A glycine, the one residue with no side chain to cover its backbone, sat in a loop at the middle of this site on ribosomal RNA small subunit methyltransferase D from Pseudomonadota. The binder was an 88-residue minibinder. Every complex described here was modelled, and every binding outcome was predicted from those models rather than measured.

Target sequence: MRVKPSRIRIIAGKWRGRKLEVIDAPGLRPTQDRVRETLFNWIQQEIVGARCLDLFAGTGALGFEALSRDASEVIMVESDAKAVEYLKQHAELLKSENQMIQLADAMSWLKQGVKGFDIIFLDPPFKQGYIEKCCAIIKQESLLNTNGLVYIESEKNLEIPDGWHIKKQKNAGQVQSLLIELSQE

Starting binder: HLPKMTAEEVTREAVKATEGYKAEAAPIKAELAGLQAAKARLILEGRASEGDAEWREVIKQMHIVEKQIRVPEALWKRRLYDLGEALQ

Computed backbone of the complex, before any changes:
Amino acid sequence: MRVKPSRIRIIAGKWRGRKLEVIDAPGLRPTQDRVRETLFNWIQQEIVGARCLDLFAGTGALGFEALSRDASEVIMVESDAKAVEYLKQHAELLKSENQMIQLADAMSWLKQGVKGFDIIFLDPPFKQGYIEKCCAIIKQESLLNTNGLVYIESEKNLEIPDGWHIKKQKNAGQVQSLLIELSQE
Amino acid sequence: HLPKMTAEEVTREAVKATEGYKAEAAPIKAELAGLQAAKARLILEGRASEGDAEWREVIKQMHIVEKQIRVPEALWKRRLYDLGEALQ
Repeated sequence: MRVKPSRIRIIAGKWRGRKLEVIDAPGLRPTQDRVRETLFNWIQQEIVGARCLDLFAGTGALGFEALSRDASEVIMVESDAKAVEYLKQHAELLKSENQMIQLADAMSWLKQGVKGFDIIFLDPPFKQGYIEKCCAIIKQESLLNTNGLVYIESEKNLEIPDGWHIKKQKNAGQVQSLLIELSQE
Repeated sequence: HLPKMTAEEVTREAVKATEGYKAEAAPIKAELAGLQAAKARLILEGRASEGDAEWREVIKQMHIVEKQIRVPEALWKRRLYDLGEALQ
């Protein structure tokens, strides 16, 4: 009976208003437009020309929004092969040319030490310690460019690791959104 | 939401945008070329290592300048995209 797939909407930029079909899977947490809007308002001064990493790409909501707002490049990492197929279909539909879509485990990919990111998006499964682990690797391997930023979506009341400074923070429902940078030494 | 444009209007605006980009990017590209030359010199001198302070500084500055180039390039590409969408 049900034949209509779930969709995400691109909020602004060159693909504003475009809708991308995504897998309607049990347990998949839909990303609210308001949360994405808040994030991209926080980084509006940094997103044009930015090199970005979407480490837990999922539906591609963050990565394609970044590209729509004229990010220079987005690497999207996703471990689920079906989700990767959808990401590739989205890129083709949008005629997008500045993404690299990687079928890989997020932690394994991050440990390869690819550098030069201006913005890293971390929207992992909640309450599994991924935020702490990723932040440690990003710091230890110097993956961020000067003044680079990390965006985090997490459960409420998550504390960030030592060595990081919170630039922006907002709670929306059961989700905490954080924008962080390395502390000055 | 640009209004629809003729092919002649699109071409004229694309040329103007490209000339503007080149003018904005030229000094940044010149700085990058200087850094690339410094890097090449350090390689020839056998100083291409993280232990060398000048090597680290050159690599750091190249990173900064490469990032600076990306902003005008992204805006230029966006303008070209918008012009293509406006073509009648």

That glycine was the target's G49, and the binder met it with its second helix. Binder R70 hydrogen-bonded to the G49 backbone and, like binder K67, formed a salt bridge with target D118. On one side, binder H63 reached target N145. On the other, binder L75 rested on target V48, R78 paired with target D70, and both R78 and Y81 lay against target K14. This design served as the first lead.

The first mutant carried A74M, replacing a binder alanine that only grazed target V48, G49 and D70. Incorporating A74M was predicted to reduce affinity sharply. No reliable placement on the target emerged. Light contact need not mean spare room: the alanine probably faced the loop too closely for a methionine to fit.

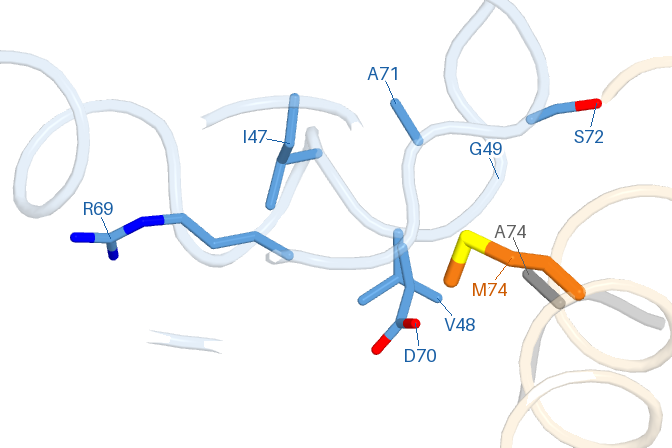
A74M is overlaid on the lead's pose, with the old side chain in gray, the new one in orange and target residues, including V48, G49 and D70, in blue. The close-ups each come from a single predicted structure, whose polar contacts are dashed; the description keeps to bonds found in a majority of the models.

The edit K67M changed the binder lysine that lay against target D118 and paired with its charge. With K67M swapped in, the design ended up a much weaker predicted binder, with no dependable bound arrangement. Methionine keeps much of lysine's length but lacks its charged amino group, which this polar stretch of the target likely favored.

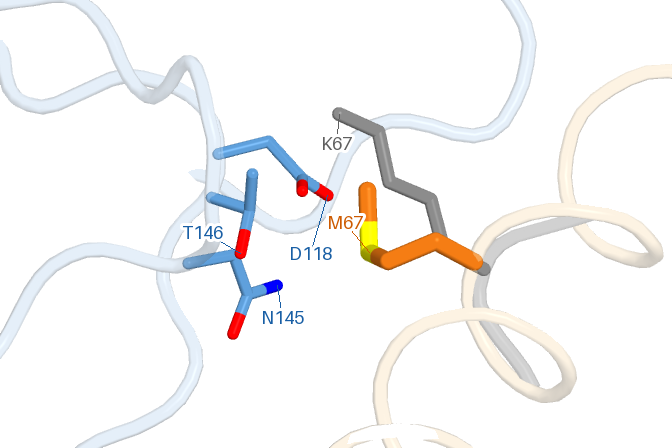
K67M is overlaid on the lead's pose beside target D118, N145 and T146.

In the binder's first helix, K39R replaced a lysine that had no lasting contact with the target. The predicted verdict on K39R was essentially unchanged binding. The arginine also stayed clear of the target, as might be expected for a like-charged exchange away from the interface. The edit was not kept.

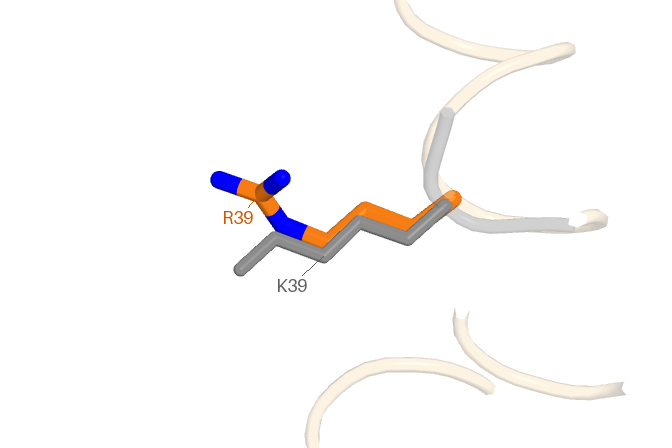
K39R is shown with the lead overlaid on the mutant's pose and no target residue near enough to draw.

The next mutant combined R70T and A74R. Binder R70 had touched target G49, S72 and D118, while A74 had brushed the same loop around G49. Against the current lead, the pair likely lost on predicted binding, and by a wide margin. The mutant could not be placed with confidence. Threonine was probably too short to stand in for arginine, and arginine may have crowded position 74, but the two effects could not be separated.

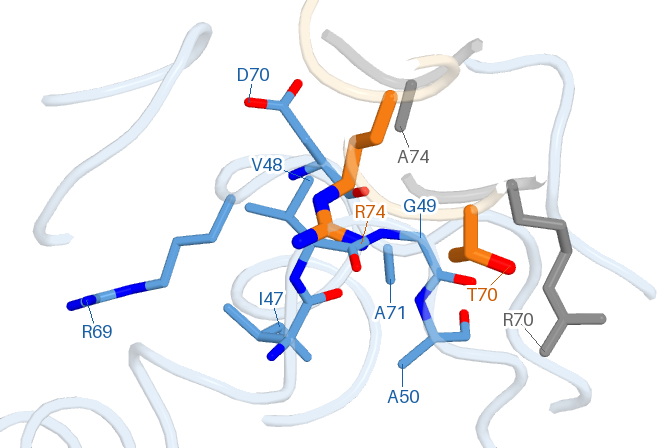
R70T and A74R are overlaid on the lead's pose near target V48, G49, A50 and D70.

L75M altered the binder leucine that rested on target V48. Incorporating L75M was expected to reduce affinity. The modelled complex was too uncertain to read new contacts from. Both side chains are hydrophobic, so the loss suggested that shape mattered, with flexible methionine covering the valine less well than leucine's forked tip.

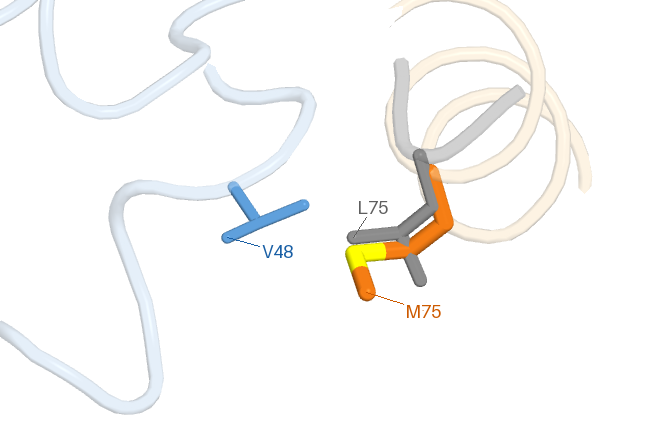
L75M is shown beside target V48.

Another mutant paired K67Q, at the binder lysine bridged to target D118, with A74S, at the alanine skimming target V48, G49 and D70. Once both were swapped in, the design came out a far weaker binder in the prediction, with no trustworthy position on the target. Glutamine removed a positive charge and serine put a hydroxyl into a seemingly tight space; either or both could have been responsible.

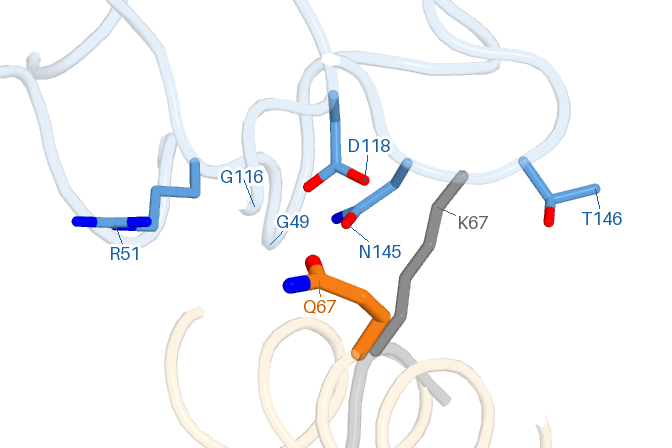
K67Q is overlaid on the lead's pose near target G49, R51, D118 and N145.

L75I exchanged the binder leucine on target V48 for its isomer. The computed verdict on L75I was reduced binding. No well-defined complex formed in the model. Isoleucine branches next to the backbone, so it probably presented a different surface to the valine, and it also tends to suit a helix less well than leucine.

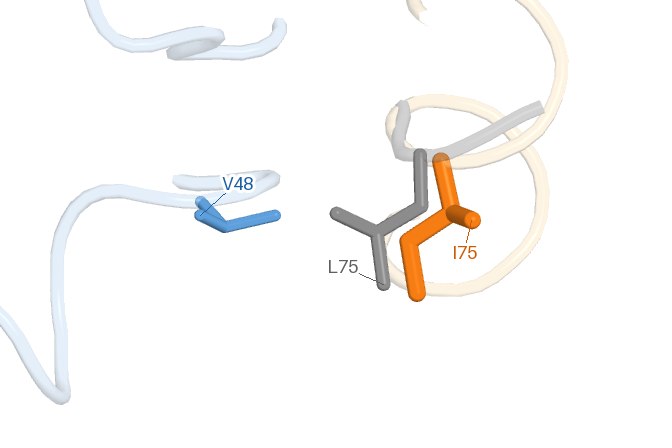
L75I is shown next to target V48.

With L75N, the same binder position facing target V48 received an amide. Against the current lead, L75N likely lost heavily on predicted binding, and its placement was unresolved. Asparagine resembles leucine in outline but is polar, and a valine side chain offers it no hydrogen bond. Giving up hydrophobic character thus appeared to cost more than changing shape.

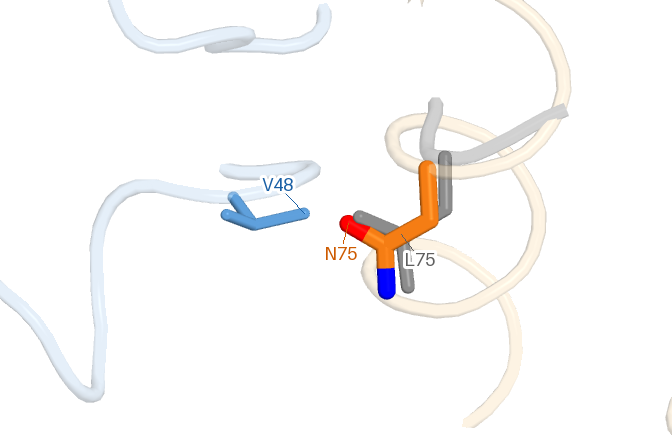
L75N is overlaid on the lead's pose beside target V48.

The edit H63Q replaced the binder histidine that leaned on target N145 and hydrogen-bonded to it. Incorporating H63Q was predicted to boost affinity greatly, and this mutant became the current lead. Q63 still lay against N145 but now hydrogen-bonded to both the backbone and the side chain of target T146. Its flexible amide, able to donate and accept at once, probably reached partners that the rigid ring could not.

Neighboring contacts shifted too. Binder K60 came to rest on T146, while binder K67 gave up its salt bridge with target D118, touched target A50 and hydrogen-bonded to the backbone of target E46. The value of that lysine therefore seemed to extend beyond any one ion pair.

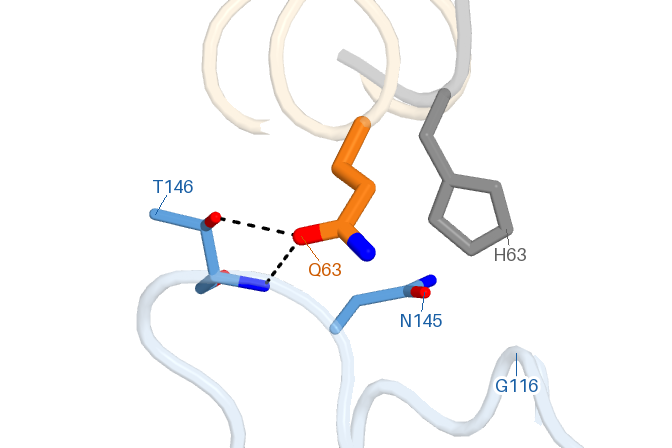
H63Q is shown with target G116, N145 and T146.

K39R was then made in the Q63 background, where binder K39 still had no persistent target contact. With K39R swapped in, the design was predicted to bind much like the current lead. The arginine again found no partner on the target, presumably because it lay too far away, and the lysine stayed.

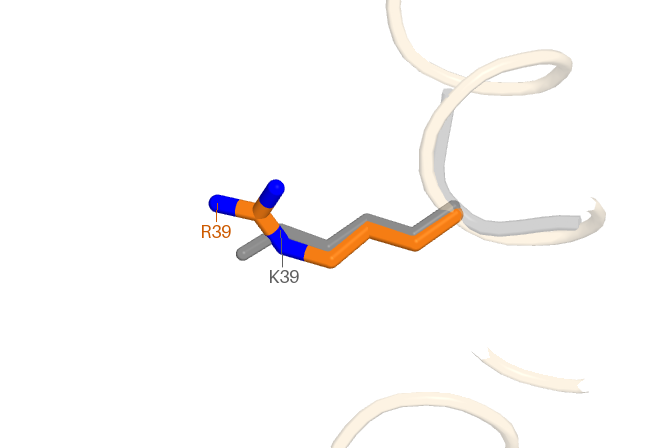
K39R is shown with no target residue close enough to draw.

R70I and L75E came together, changing the binder arginine that engaged target G49, S72 and D118 and the leucine that covered target V48. The predicted verdict on the pair was greatly reduced binding. No credible bound geometry remained. Isoleucine cannot supply arginine's hydrogen bond or salt bridge, and glutamate would set a charge against a hydrophobic residue. Both were plausible causes, though neither was tested alone.

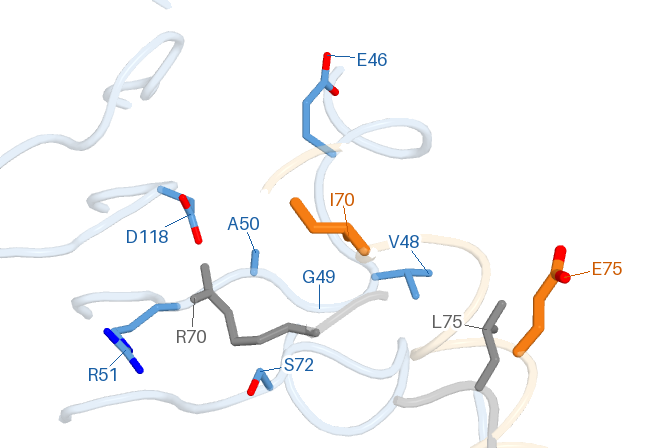
R70I and L75E are overlaid on the lead's pose near target V48, G49, S72 and D118.

K60N shortened the binder residue that leaned on target T146. Against the current lead, K60N likely tied on predicted binding. The asparagine hydrogen-bonded to T146 instead of lying against it, apparently trading one modest contact for another at the rim of the interface. The lead kept K60.

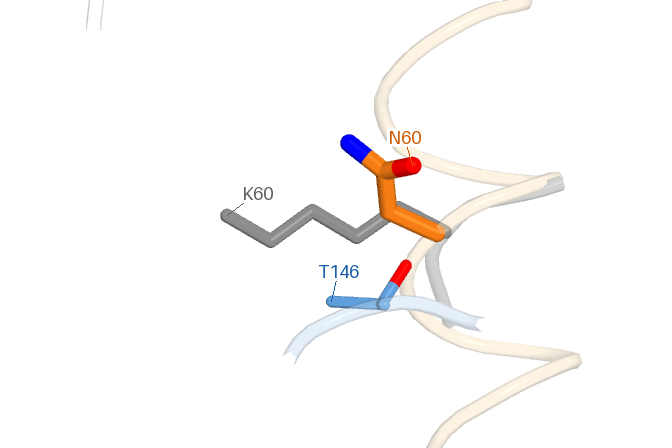
K60N is shown beside target T146.

A further mutant joined K60R, at the binder lysine touching target T146, with A74Q, at the alanine just reaching target V48, G49 and D70. Incorporating both was expected to reduce affinity severely, and the model gave no clear docking position. Since position 60 had tolerated a change and every mutant enlarging position 74 had fared badly, A74Q was the likelier cause, although this mutant did not isolate it.

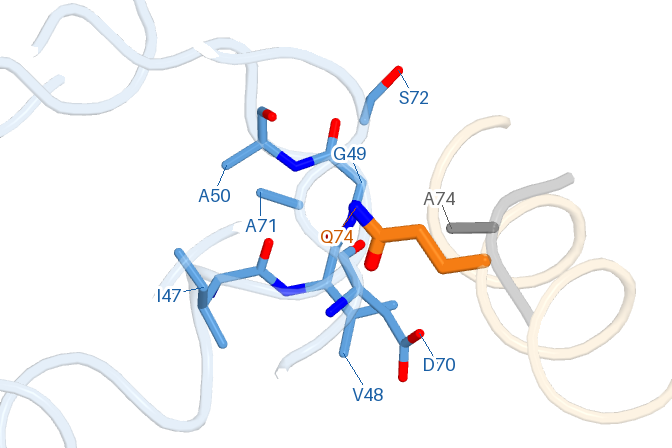
A74Q is overlaid on the lead's pose near target V48, G49, D70 and S72.

K67E reversed the charge of the binder lysine that now hydrogen-bonded to the target's E46 backbone and lay along G49, A50 and D118. With K67E swapped in, the design ended up a much weaker predicted binder. Its contacts could not be assigned reliably. Glutamate cannot donate that hydrogen bond and was probably repelled by D118, consistent with the earlier losses in mutants lacking this positive charge.

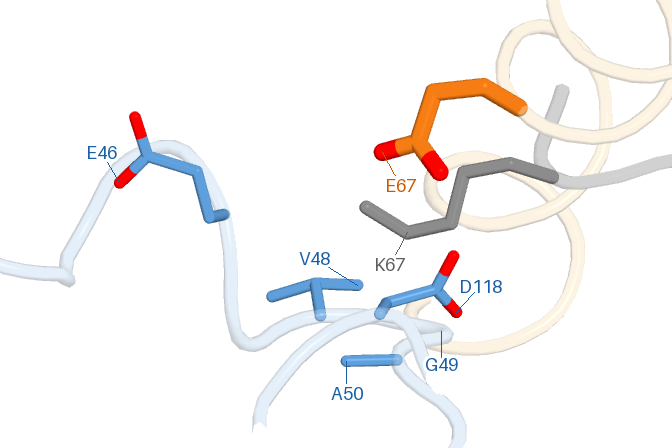
K67E is overlaid on the lead's pose near target E46, G49, A50 and D118.

The next mutant carried I28L in the binder's first helix and P72A in its second; neither original residue kept up any contact with the target. The computed verdict on the pair was improved binding, and it became the current lead. Neither new residue touched the target steadily, so contacts did not explain the gain. Proline interrupts a helix's backbone hydrogen bonds and leucine favors helices more than isoleucine does, so a steadier scaffold was one possibility, but neither edit could be credited alone.

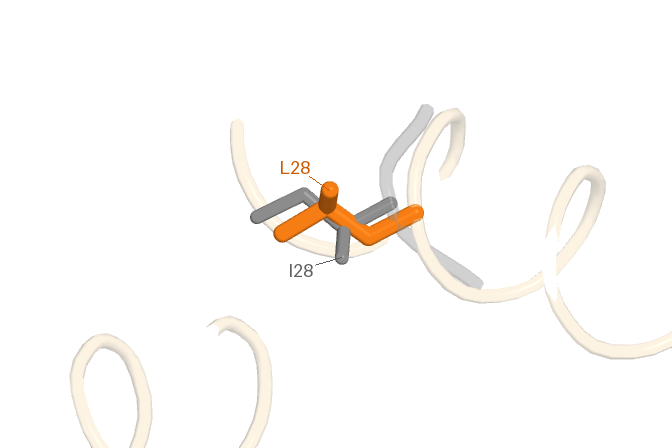
I28L is shown with no target residue near enough to draw.

That mutant was the best design overall, carrying I28L, H63Q and P72A. It was predicted to bind far better than the starting design, with a confidently modelled interface.

Final binder: HLPKMTAEEVTREAVKATEGYKAEAAPLKAELAGLQAAKARLILEGRASEGDAEWREVIKQMQIVEKQIRVAEALWKRRLYDLGEALQ

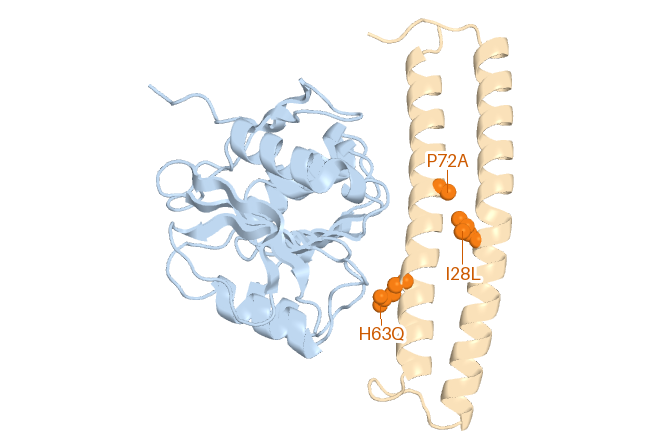
The whole final complex is shown with the target in pale blue, the binder in pale orange and the side chains that differ from the start as orange spheres.

Taken together, the predictions favored a helix laid closely across the target's G49 loop. At binder position 63 they preferred glutamine, hydrogen-bonded to target T146, with I64 and the more tolerant position 60 touching the same threonine. In the middle they favored long, positive side chains: K67 reaching the target's E46 backbone, and R70 linking the G49 backbone to D118, although R70 was only ever changed alongside another residue. Target V48 was best covered by leucine at binder position 75, with V71 beside it, and position 74 fared best as a small alanine. Binder R78 paired with target D70 and Y81 hydrogen-bonded to the target's K14 backbone, but neither was varied.

Away from the interface, the predictions favored helix-friendly L28 and A72 as a pair and were indifferent between lysine and arginine at 39. They argued against adding bulk at 74, removing or reversing the charge at 67, and reshaping the leucine at 75, above all with a polar replacement.